The target is a dodecin domain-containing protein from a Thermoproteota archaeon.

Target sequence: MTVLKNIELVGESKEGFEKAIVEALEQARKTIRNIRRIKVLSMSATVKDGKIDVYRARVKITFEVER

Starting minibinder: DNSAEFERKLRELARELGRILHRELGIPEKTVEDAVIGFGRYQVNPGNVPGLRRFNDILKALTAAQAIAAAALITERVNELIDRFEQ

Modelled complex:
């Protein structure tokens, strides 16, 4: 008997999409222990001088809620 | 078992995206396949950090426009698959 909940977060990084996603996950990990999945809803970036400047990832994190 | 079926479908998707991105961007098919599989596995089990890293690595080798387009395509297709198994 498992109840699941979702939260959405946006992670940002100047270093890469991996770091942007991990930043969002690490923020969630500060208050959530039983993370089951992370769905990357979208990824975007700003571009400056032909290069990516800020990487951004919107994620949905699914976790177990205990009774 | 949804876990085994998800893995099979993820490999099928990875092969499809491997052909597309090899054709359009020149990335070796196997490299794309490994990245897509890793990305999908990471999303269902966030402890699979090497999978996310493989995905990030192929994007880092691309131009900004290519990286954004590839990330969007892979994310969209993997999301569609995950949605079918998210229950």

All structures and effects described here come from computation, and none has been measured in the laboratory.

The first design makes the swap Q43->I in helix 2 of the binder, and predicted affinity falls. Q43 lies along the target strand at I38, K39 and V40, with hydrogen bonds to the backbone of I38 and V40. Isoleucine's side chain cannot hydrogen-bond, which may be the cost, though the variant cannot be placed reliably on the target. The starting design remains the current lead.

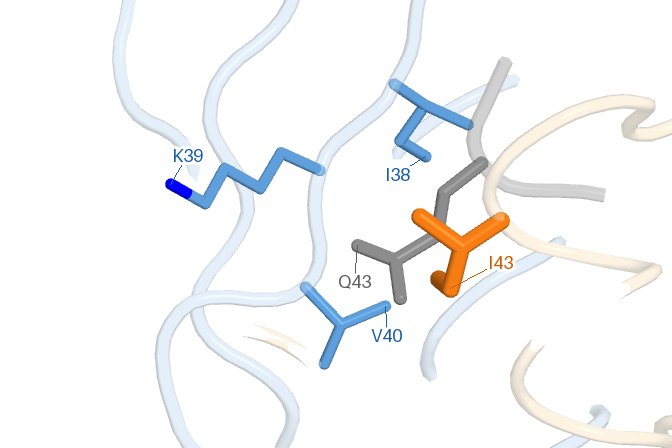
Q43->I is shown with the old side chain in gray, the new one in orange, and target I38, K39 and V40 in blue. Each close-up shows one of several predicted models, with close polar atoms joined by dashes; the text goes by what most predictions agree on, which may be fewer bonds.

N56->H, in helix 3, underperforms in silico. The binder's asparagine hydrogen-bonds to the backbone of target F17 and E18, at the start of a helix. The histidine version has no trustworthy bound model, but its ring is plausibly too bulky for such a close approach.

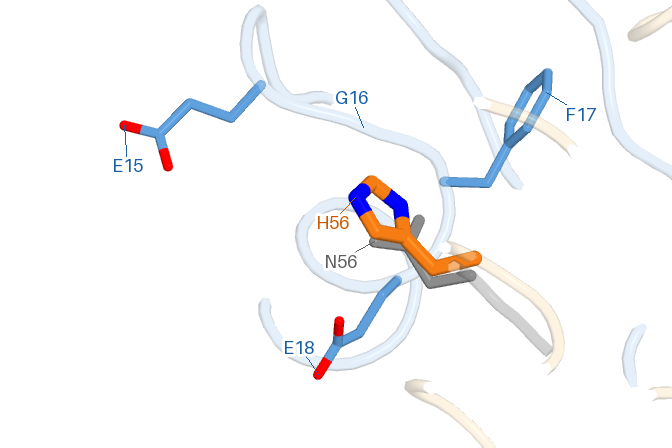
N56->H appears beside target E15, G16, F17 and E18.

For A64->V, in helix 4, the predicted effect is negative. The binder's alanine rests against target K51 and I52. Where valine would sit is uncertain, although its branched side chain may crowd a spot suited to a methyl group.

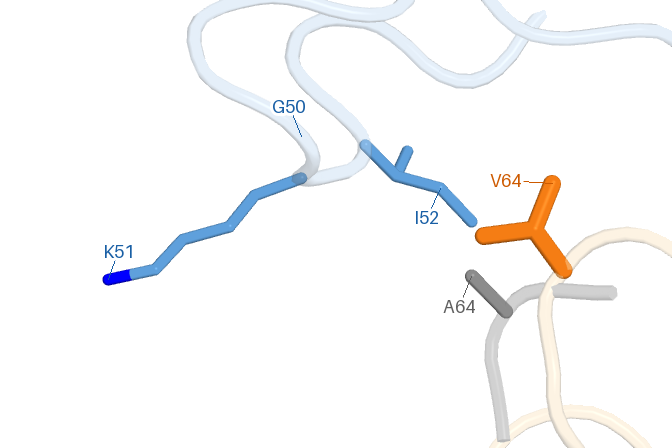
A64->V is drawn with target G50, K51 and I52.

With F39->K in helix 2, predicted affinity falls steeply. The binder's phenylalanine covers target V40 and M43, a nonpolar patch on the strand. No dependable pose emerges for lysine, which presumably trades a broad hydrophobic face for a charge that is costly to bury.

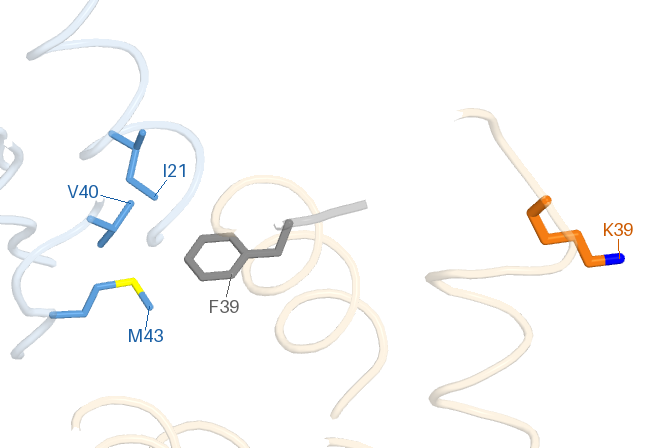
F39->K is laid onto the earlier design's pose, near target I21, V40 and M43.

R53->K, in helix 3, is predicted to boost binding. The arginine leans on target E18 and forms a salt bridge with it, whereas lysine only grazes that residue. Elsewhere, binder E86 gains a salt bridge to target K39, and binder N79 loses its hydrogen bond to the backbone of target L41. These mixed changes do not clearly explain the gain. This design becomes the current lead, and K53 is carried forward.

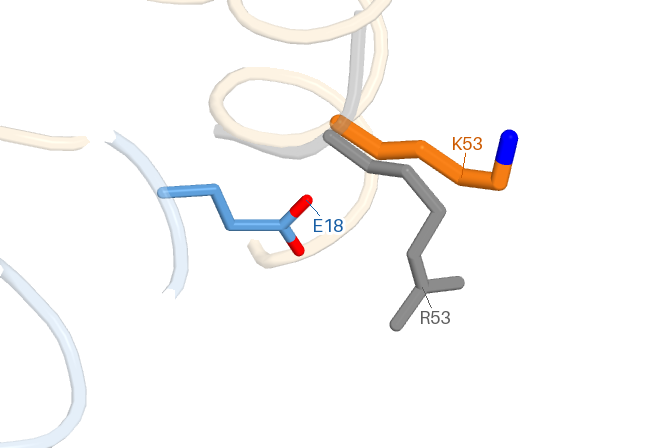
R53->K is shown next to target E18.

F39->I underperforms the current lead in silico by a wide margin. Where phenylalanine lies against target V40 and M43, isoleucine just brushes V40. Binder P46, I68 and E86 also lose their contacts with target R37, I52 and K39, respectively. Hydrophobic character alone seems insufficient here, and the reach and flat shape of the ring probably matter.

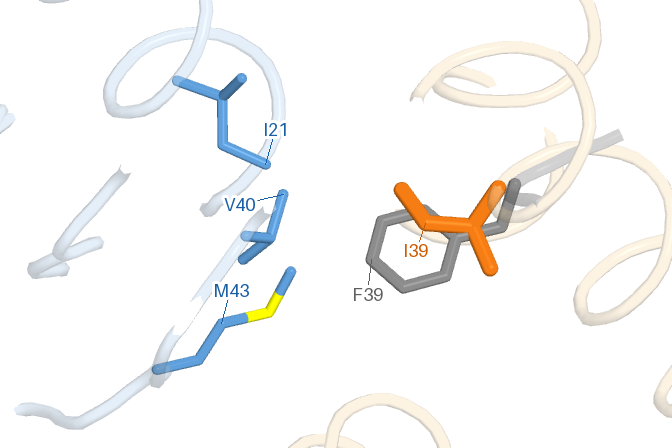
F39->I appears with target I21, V40 and M43.

The swap A71->L in helix 4 has a strongly negative predicted effect. Binder A71 touches target F17, and the leucine variant yields no reliable complex. When a side chain as short as alanine already reaches its partner, a larger one is likely to push the surfaces apart.

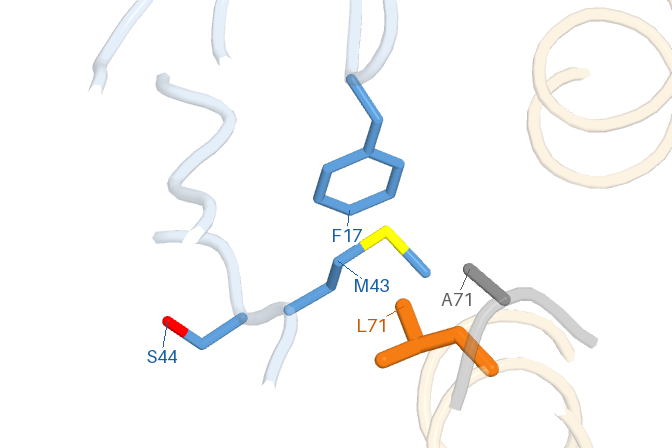
A71->L is drawn alongside target F17, M43 and S44.

A64->Y is predicted to diminish binding greatly. Tyrosine keeps alanine's contact with target I52 but not with K51. Binder I68 also comes away from target A45 and I52, and binder F39 from target M43. Taken with the valine result, this suggests that the penalty at binder position 64 grows with size.

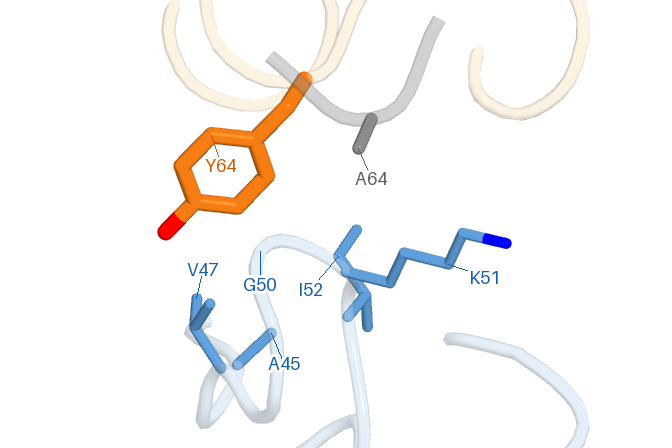
A64->Y is shown among target A45, V47, G50, K51 and I52.

Predicted affinity falls sharply with V44->T, in helix 2. The binder's valine only skims target R36 and R37, and the variant's placement is uncertain, so the contacts do not account for the loss. Threonine is similar in shape, but its hydroxyl might disturb the binder's own local structure.

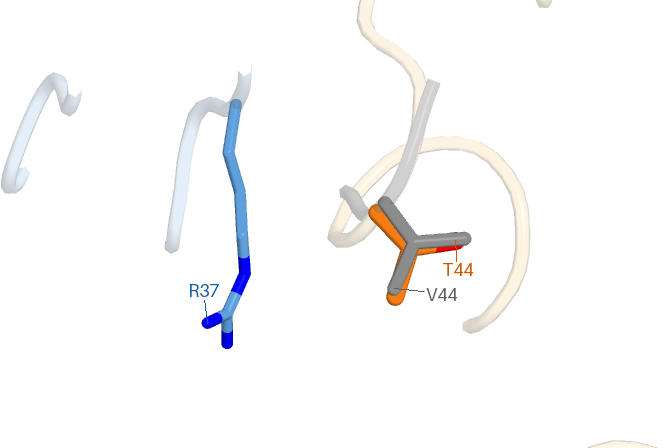
V44->T appears beside target R37.

T75->M, in helix 4, heavily underperforms in silico. Threonine meets target V40 and S42, and methionine extends this to L41 and M43, while binder K53 settles against target E18. However, binder I68 loses target A45 and I52, and the salt bridge from binder E86 to target K39 disappears. The longer side chain may act as a wedge, gaining local contact at the expense of the wider fit.

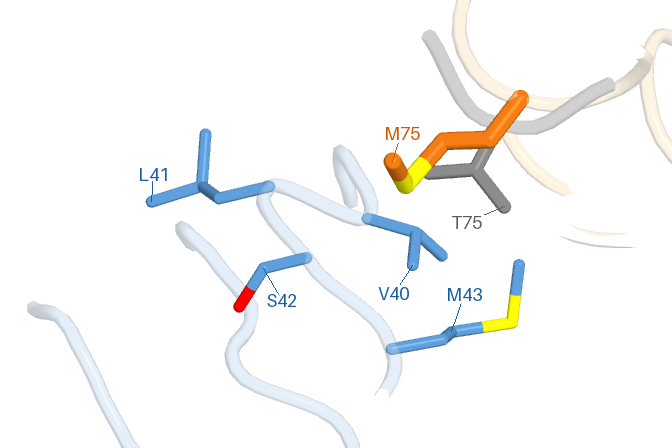
T75->M is drawn with target V40, L41, S42 and M43.

For Y42->E, in helix 2, the predicted effect is large and negative. The binder's tyrosine sits against target I21 and I38. The glutamate variant cannot be positioned with confidence, but a carboxylate is probably a poor partner for these oily side chains.

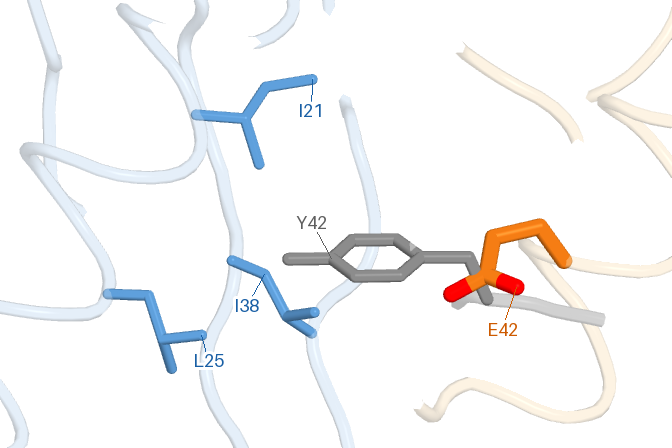
Y42->E is shown near target I21, L25 and I38.

P46->L, in the loop after helix 2, is predicted to diminish binding. Proline contacts target R37 and I38, while leucine contacts L25 and I38. Binder K53 gains contact with target E18, but binder Y42 leaves target I21, binder Q43 loses its main-chain hydrogen bond with target I38, and binder E86 loses its salt bridge to target K39. Proline's rigidity may help keep the neighboring residues aligned with the target strand.

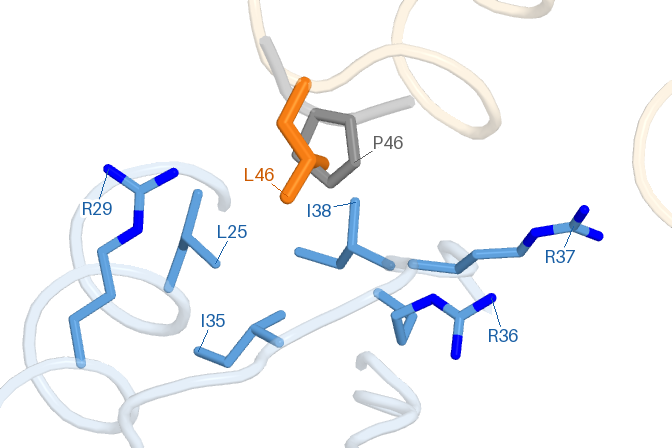
P46->L appears with target L25, R29 and I35 through I38.

With Y42->V, predicted affinity falls. Valine no longer reaches target I21 and scarcely meets I38. Binder P46 picks up target R36, while binder N56 loses its hydrogen bond to the backbone of target E18. The loss is milder than with glutamate, suggesting that this patch tolerates a small nonpolar group better than a negative charge.

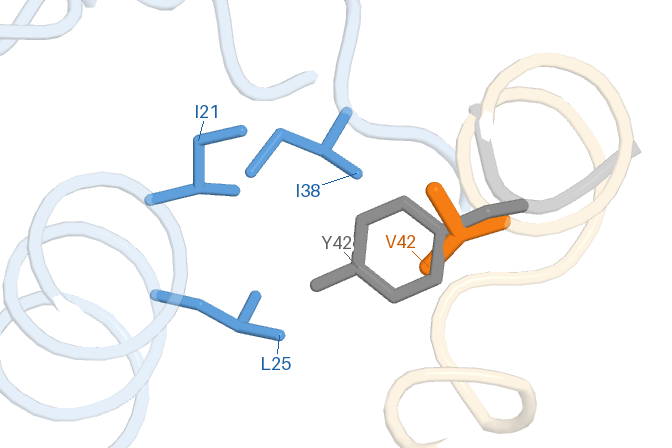
Y42->V is drawn beside target I21, L25 and I38.

The design carrying F39->Y underperforms in silico. Tyrosine stays on target V40 but gives up M43, and binder I68 and E86 lose their respective contacts with target A45 and K39. It costs less than lysine or isoleucine, so the aromatic ring appears valuable, while the added hydroxyl seems to fit poorly.

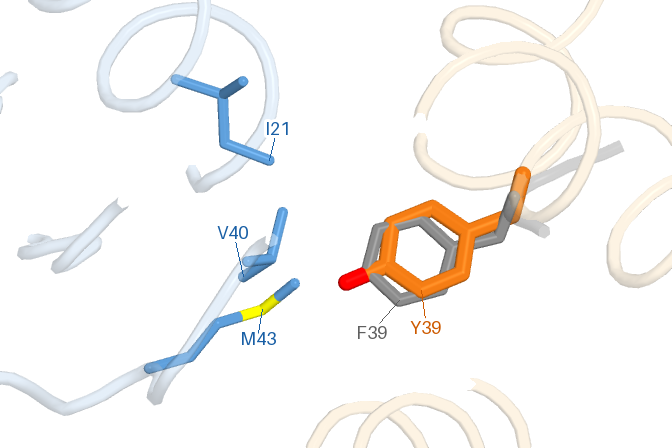
F39->Y is shown with target I21, V40 and M43.

For N56->S, the predicted effect is positive. In the current lead, the asparagine touches target E18 and hydrogen-bonds to both its backbone and its side chain. Serine keeps the contact and the side-chain bond but drops the backbone bond, so no new interaction explains the gain. Given the histidine result, a compact polar residue may simply fit more easily. The current lead now carries R53->K + N56->S.

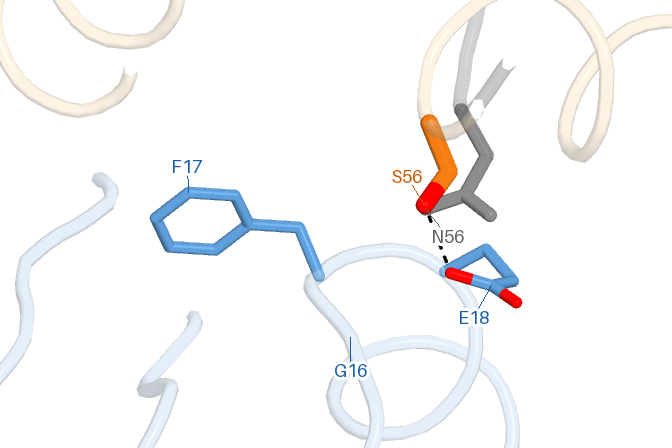
N56->S appears next to target G16, F17 and E18.

D83->F, in helix 4, is predicted to diminish binding. The aspartate forms a salt bridge with target K39, whereas phenylalanine finds no lasting partner, and binder T75 slips off target S42. The likely cost is a charge pair removed with nothing to replace it.

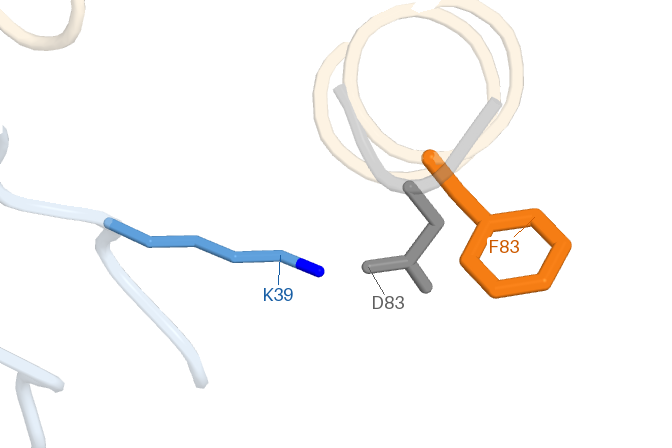
D83->F is drawn with target K39.

Predicted affinity falls when helix 4 takes the swap I68->K. Isoleucine nestles against target A45 and I52, but lysine makes no stable contact with the target. Binder S56 gains a hydrogen bond to the backbone of target F17, yet binder A64, A71 and T75 part from target K51, F17 and S42, respectively. A hydrophobic residue here seems to help seat much of helix 4.

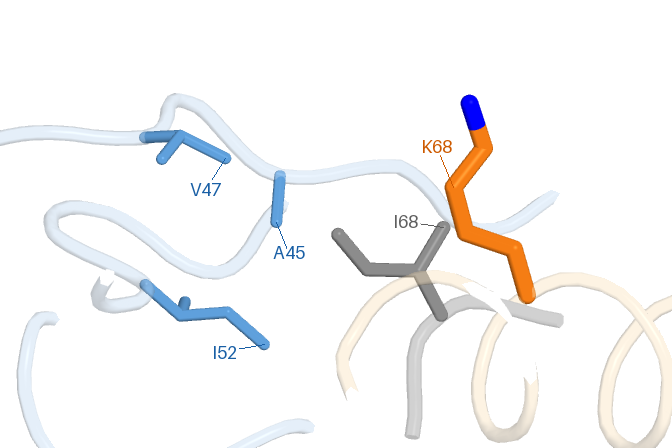
I68->K is shown near target A45, V47 and I52.

Q43->N outperforms the current lead in silico by a wide margin. Asparagine, shorter by a methylene group, keeps the contacts with target K39 and V40 and the hydrogen bond to the V40 backbone. It leaves target I38, and its main chain now hydrogen-bonds to target R37, as does that of binder V44. Binder F55 gains contact with target F17, and binder S56 bonds to the F17 backbone while releasing the side chain of target E18 as a hydrogen-bond partner. Binder Y42 loses target I38, and binder P46 loses target R37. The shorter amide may let the binder settle more favorably while preserving polar chemistry that isoleucine lacks. This swap is kept.

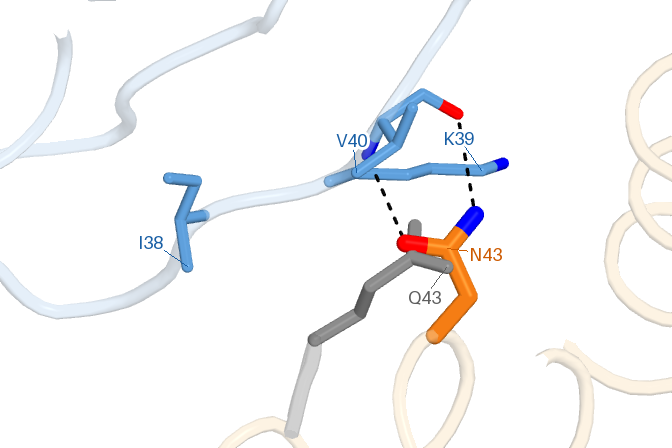
Q43->N appears alongside target I38, K39 and V40.

The best design overall is Q43->N + R53->K + N56->S, with predicted affinity far above that of the start and a confidently modelled interface.

Final sequence: DNSAEFERKLRELARELGRILHRELGIPEKTVEDAVIGFGRYNVNPGNVPGLKRFSDILKALTAAQAIAAAALITERVNELIDRFEQ

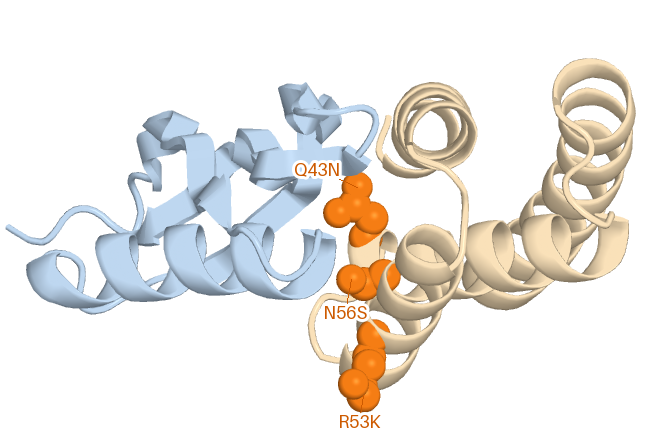
The whole final complex shows the target in pale blue and the binder in pale orange, with the side chains that differ from the start as orange spheres.

Against this target, the predictions favor a close hydrophobic fit supported by hydrogen bonds from short polar side chains. The binder does best with phenylalanine at 39 against target V40 and M43, and with a nonpolar residue such as isoleucine at 68 against target A45 and I52. Binder F55, L59 and A71 gather around target F17, although F55 and L59 are untested. Small residues are preferred where helix 4 approaches the target, with alanine at 64 and 71 and threonine at 75.

Among the binder's polar positions, the predictions favor asparagine at 43 for the backbone of target V40, serine at 56 for the backbone of target F17 and E18, lysine at 53 beside target E18, and aspartate at 83 opposite target K39. They also favor keeping binder V44, P46 and Y42, though Y42 is tested only before it loses its target contacts. The changes to avoid are charge on the nonpolar patches, extra bulk where the fit is already close, and removal of the amide at binder position 43.